Substitutions in a nanobody against a bacterial PD(D/E)XK endonuclease domain

The starting design was a 119-residue nanobody directed at a bacterial PD(D/E)XK endonuclease domain-containing protein, possibly represented here by just one domain. All structures and outcomes below were computed, and none was checked by experiment.

Target: MHSLNKGKMGELAVQKSLIEQGYNIYAPVVDSDQVDLVVELTSGTMKRVQIKTVTELKRGTSIEVSLTKYKNTNRIDVVAVYFLPKNIIAYYPYDNSHALSLAITTGKNNQTKNRKWFYSYDRFPEFS

Starting design: EVQLVESGGGLVQPGGSLRLSCAASGRTSSLAFIGWFRQAPGQEREFVALISLRTGITDYSDSAKGRFTISRDNAKNTVYLQMNSLKPEDTGVYFCAAQRRGSPDTFYWGQGTQVTVSS

Predicted structure:
């Protein structure tokens, strides 16, 4: 069996999760490098989502994604990270960083300091 | 705000078992996960196990896999750590910890319960 559709699996998983959370969601008609999905907040505000599918942990402890492509573009509001082996999703409010590291389990050092834990981003973010 | 109270620690011989409990109270509805960390004398706190409150999915450190099981009760305000096949290197203070959804850099910590594995 081909595993060619990991990105599509991530898109479907994120769509399902957002629908379960009660959001109206919209997909782009034209393929874009930046926005995979749009989420309508209860306020009516639209938030742009980039979906990243990850299949392996870095050093067995964390999910790492490069965001350099999106830095200073002002094109995305949320990075949704789908971790395929556990079928779990994190929704990170994008902060114009060039990379994101989300901890899943133990590391060798500083396990409680300066670590963003995957499981704490389990719902679409609140925006003021 | 949120209070976490651990219990169930004690002295046990190598190969023995203990079950730790963490009772969560206060504003618990927005907690994303509850977990356990431990601290041996002279060492930093290290991750042991966690359970996602939304999904029930668990994760364990390498040293805990196969020996420890994290679970929660039907009320979902109490989390347990069943520790089997205990070794002297499991000795330490075990802290219940939680993070609130939307505030991922802030841990709520319990006061800890001592586990001592010694002959």

The binder lay mainly along target residues 112–123, with its framework phenylalanines around Trp117 and its CDRs reaching Tyr119 through Arg123. CDR2 also met the target's Lys86 and Ile88. Numbering is sequential along each chain rather than by an antibody scheme. Substitutions were always made in the binder's current lead, initially the starting design.

Trial 1 made Ala32→Gly/Leu50→Ile. Ala32 in CDR1 had rested against the target's Ser120, and Leu50 in CDR2 against Trp117 and Tyr119. After these substitutions, the binder was predicted to bind far more loosely. It had no reliable placement, so either the missing methyl group or the altered branching could have been responsible.

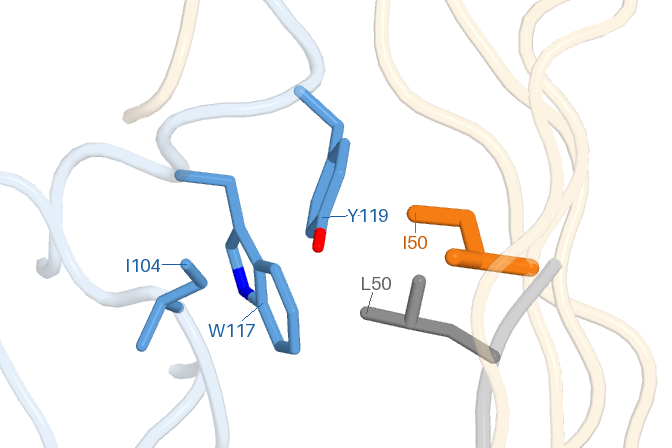
Leu50→Ile beside Ile104, Trp117 and Tyr119, with the old side chain gray, the new one orange and target residues blue. In every panel, a dashed line is a polar contact in that particular model; the text follows the consensus of the predictions, so the two can differ.

Trial 2 made Asp59→Met in CDR2, where the aspartate had formed a salt bridge with the target's Lys86 and a hydrogen bond to Tyr119. Predicted binding deteriorated sharply, and the binding geometry became uncertain. Methionine could replace neither polar interaction, which probably explained the loss.

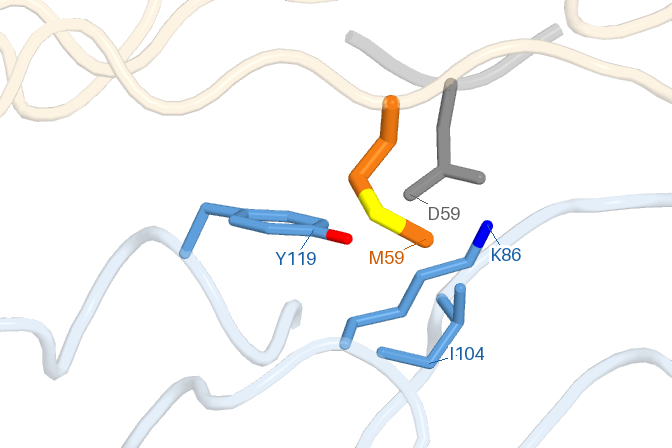
Asp59→Met with the target's Lys86, Ile104 and Tyr119.

Trial 3 made Leu50→Tyr/Ser52→Asp in CDR2. Leu50 had contacted the target's Trp117 and Tyr119, while Ser52 only grazed Tyr119. Modelled engagement waned greatly, leaving no trustworthy arrangement. Tyrosine may have crowded the target's rings, or aspartate may have been repelled by its Asp122.

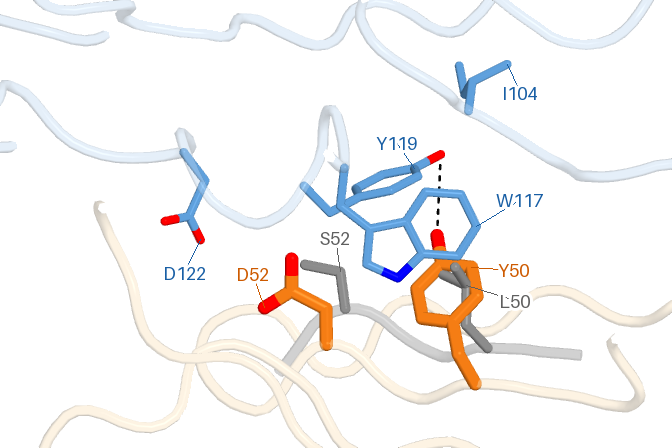
Leu50→Tyr/Ser52→Asp with the target's Ile104, Trp117, Tyr119 and Asp122.

Trial 4 made Phe33→Ser in CDR1, replacing a ring that lay against the target's Trp117 and Tyr119. Once serine was introduced, the design became a much weaker binder in the prediction and could not be placed with confidence. A small polar side chain presumably left this aromatic patch poorly covered.

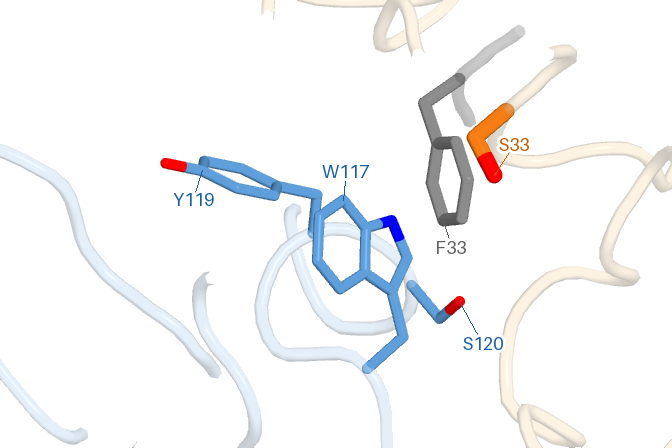
Phe33→Ser with the target's Trp117, Tyr119 and Ser120.

Trial 5 made Arg101→Lys/Phe107→Tyr in CDR3. Arg101 had paired with the target's Asp122 while sitting near the like-charged Arg123, and Phe107 had touched Thr112 and Trp117. With both changes, the binder was expected to bind far worse. No dependable complex emerged to show why these conservative changes fared so poorly.

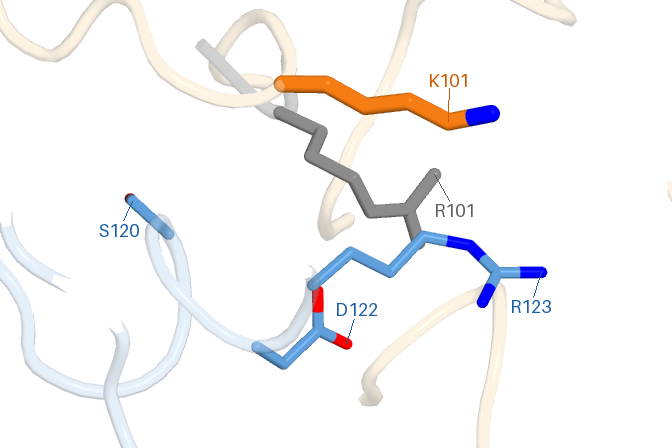
Arg101→Lys with the target's Ser120, Asp122 and Arg123.

Trial 6 made Gln99→Arg in CDR3, where glutamine had hydrogen-bonded to the target's Ser120. Against the current lead, the variant likely lost on binding by a wide margin. Its position was unresolved, but arginine may have been too long, or unwelcome near the target's positive Arg115 and Lys116.

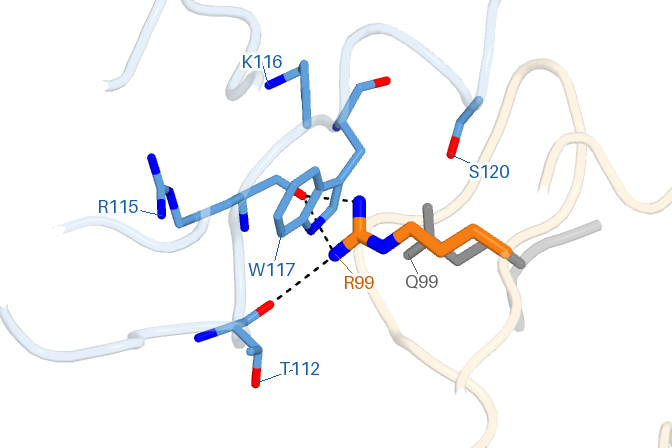
Gln99→Arg with the target's Thr112, Arg115, Lys116, Trp117 and Ser120.

Trial 7 made Leu50→Tyr/Asp105→Glu. Leu50 had sat against the target's Trp117 and Tyr119, and Asp105 in CDR3 had brushed Arg115. After the pair, predicted binding was far looser, with no credible docking. Tyr50 was shared with trial 3 and was therefore a suspect, although it was never tried alone.

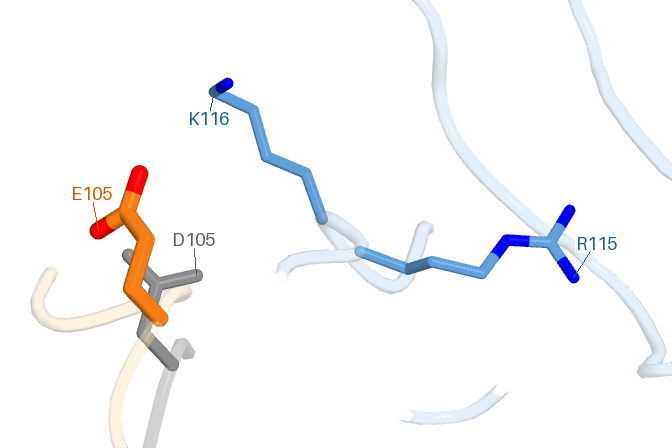
Asp105→Glu with the target's Arg115 and Lys116.

Trial 8 made Ala32→Ser/Ile57→Val. Ala32 had touched the target's Ser120, and Ile57 in CDR2 had reached Ile88 on a strand. Computed binding deteriorated greatly, and the model settled on no clear orientation. Valine may have fallen short of Ile88, but the added serine hydroxyl could also have mattered.

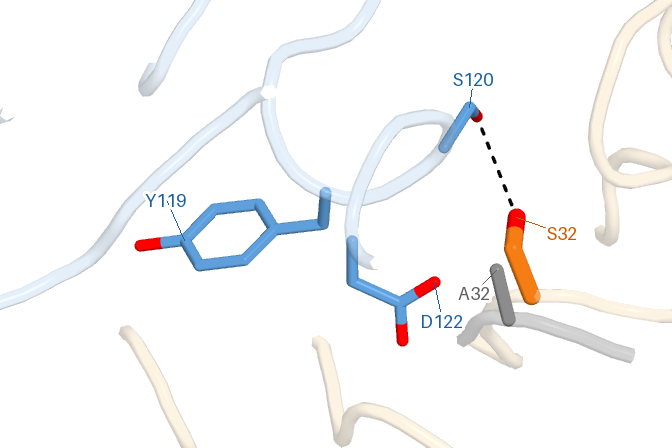
Ala32→Ser with the target's Tyr119, Ser120 and Asp122.

Trial 9 made Ala32→Leu/Thr58→Trp. Ala32 had adjoined the target's Ser120, while Thr58 in CDR2 made only glancing contact with Lys86. Predicted engagement waned steeply, again without a reliable structure. Both replacements added bulk, so crowding was plausible at either site.

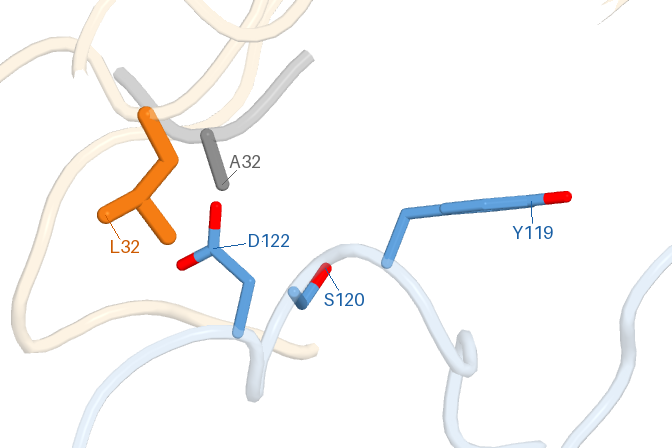
Ala32→Leu with the target's Tyr119, Ser120 and Asp122.

Trial 10 made Arg101→Thr, replacing the CDR3 arginine that bridged to the target's Asp122 and lay close to Arg123. Once threonine was introduced, the design was predicted to be a much tighter binder and became the current lead. Thr101 hydrogen-bonded to Asp122 and still touched Arg123. Elsewhere, the binder's Ser52 gained contact with Tyr119, while its Tyr60 lost a backbone hydrogen bond to Thr105. Relief of repulsion from Arg123 probably outweighed the lost salt bridge, a relief that lysine in trial 5 would not have offered.

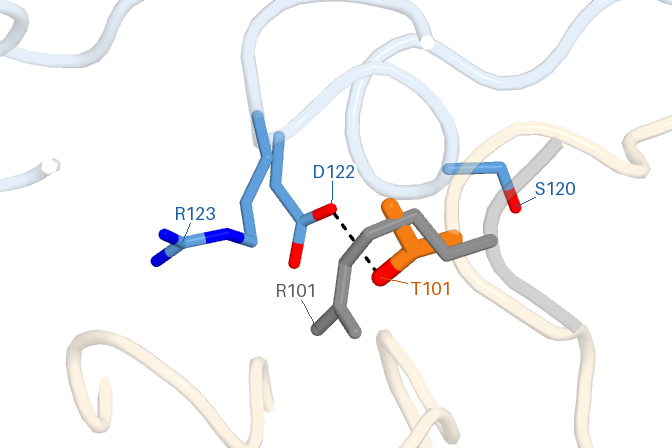
Arg101→Thr with the target's Ser120, Asp122 and Arg123.

Trial 11 made Phe33→Val/Thr101→Asp. Phe33 had covered the target's Trp117 and Tyr119, and Thr101 had bonded to Asp122. With these substitutions, the binder was expected to bind far worse. It shifted on the target: Val33 kept only Trp117, Asp101 merely skimmed Ser120, and framework Phe47 left Thr105 and Trp117. Loss of the ring, as in trial 4, and repulsion from Asp122 were both plausible causes.

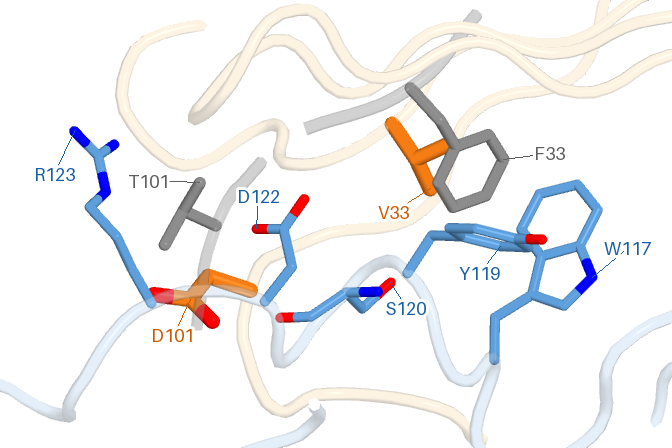
Phe33→Val/Thr101→Asp with the target's Trp117, Tyr119, Ser120, Asp122 and Arg123.

Trial 12 made Arg54→Tyr/Pro104→Asn. Arg54 in CDR2 had formed a salt bridge and a hydrogen bond with the target's Asp122, close to the positive Arg123, and Pro104 in CDR3 had leaned on Tyr121. Against the current lead, the pair likely won on binding and was carried forward. Tyr54 lay against Gln21 and Arg123, while Asn104 only brushed Arg115, Lys116 and Tyr121. The binder's Leu31 backbone gained a hydrogen bond to Arg123, though Leu50 lost Trp117. Removing another positive charge near Arg123 may have helped, but neither substitution was isolated.

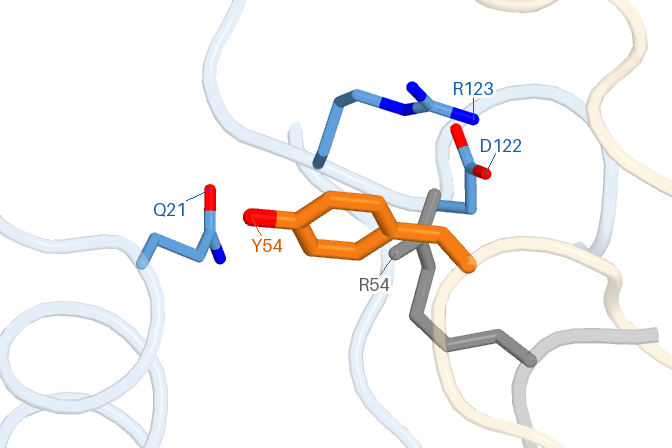
Arg54→Tyr with the target's Gln21, Asp122 and Arg123.

Trial 13 made Phe107→Ala, replacing the CDR3 ring that met the target's Thr112 and Trp117. After this substitution, the binder was predicted to bind far more loosely. Alanine made no consistent contact, and framework Phe37 also lost Thr112, suggesting that the ring supported neighbouring contacts as well as its own.

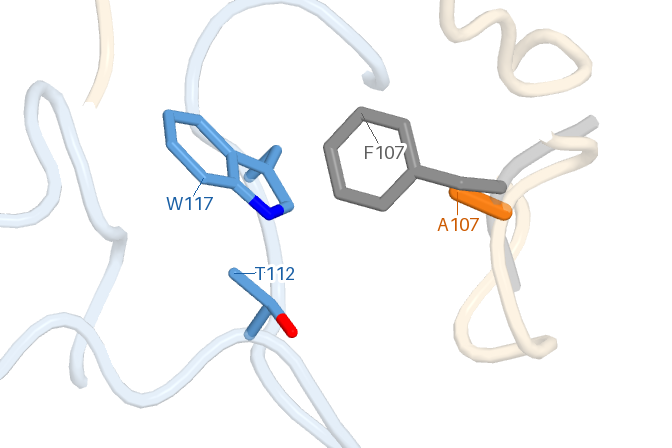
Phe107→Ala with the target's Thr112 and Trp117.

Trial 14 made Asp105→Gly in CDR3. In the current lead, aspartate had hydrogen-bonded to the backbone of the target's Asn114 and touched Arg115. Predicted binding improved, and the substitution was kept. Gly105 formed a main-chain hydrogen bond with the Arg115 backbone. The binder's Leu50 regained Trp117, and its Ser52 and Thr55 engaged Asp122, although the Leu31 bond disappeared. Glycine's small size and flexibility may have let the two backbones fit together.

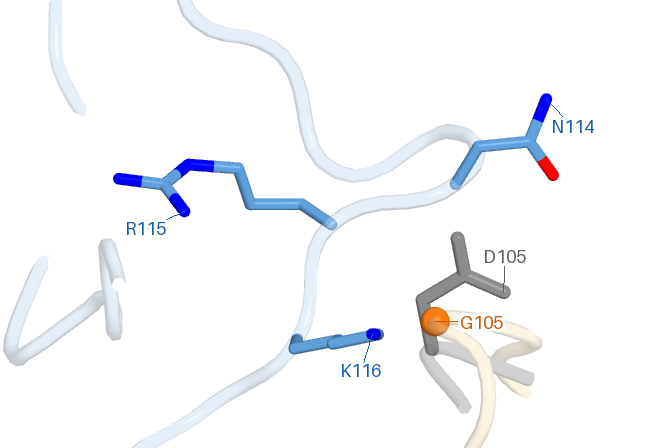
Asp105→Gly with the target's Asn114, Arg115 and Lys116.

Trial 15 made Leu31→Asp/Ser52→Leu. Leu31 in CDR1 had no lasting target contact, whereas Ser52 hydrogen-bonded to the target's Asp122. Modelled engagement waned greatly. Asp31 made a backbone hydrogen bond to Arg123 and Leu52 touched Tyr119, but the binder's Phe47 and Leu50 both lost Trp117. That loss and the missing serine bond may have outweighed the gains, though the two substitutions could not be separated.

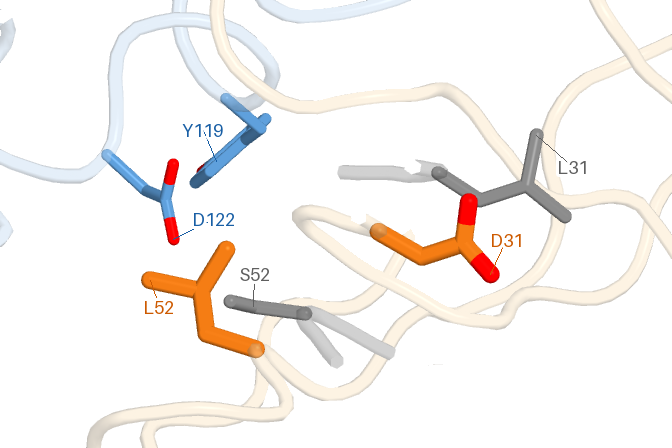
Leu31→Asp/Ser52→Leu with the target's Tyr119 and Asp122.

The best design overall came from trial 14 and carried Arg54→Tyr/Arg101→Thr/Pro104→Asn/Asp105→Gly. It had a confidently modelled interface and was predicted to bind far better than the starting design.

Final design: EVQLVESGGGLVQPGGSLRLSCAASGRTSSLAFIGWFRQAPGQEREFVALISLYTGITDYSDSAKGRFTISRDNAKNTVYLQMNSLKPEDTGVYFCAAQRTGSNGTFYWGQGTQVTVSS

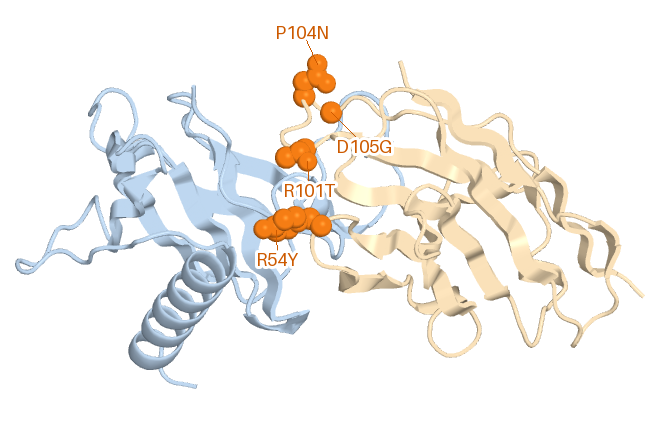
The final complex, with the target pale blue, the binder pale orange and the side chains that differ from the start as orange spheres.

The predictions favored hydrophobic cover around the target's Thr112, Trp117 and Tyr119, supplied by the binder's Phe33, Phe37, Phe47, Leu50, Phe107 and Trp109. Shrinking Phe33 or Phe107 was costly even as a single change. They also favored an aspartate at binder position 59 for Lys86 and Tyr119, and glutamine over arginine at 99 for Ser120. Alanine at 32 and leucine at 50 appeared worth keeping, though they were only changed in pairs.

Near the target's Asp122 and Arg123, the predictions favored uncharged polar side chains: threonine at binder position 101 and, less certainly, serine at 52 and tyrosine at 54. Thr101 had no clear contact in the final complex, so its value may have lain in the charge it removed. Glycine at 105 suited backbone pairing with Arg115. The changes to avoid, on these predictions, were stripping the aromatic cover, breaking the Lys86 salt bridge, and placing either charge beside the target's oppositely charged Asp122 and Arg123.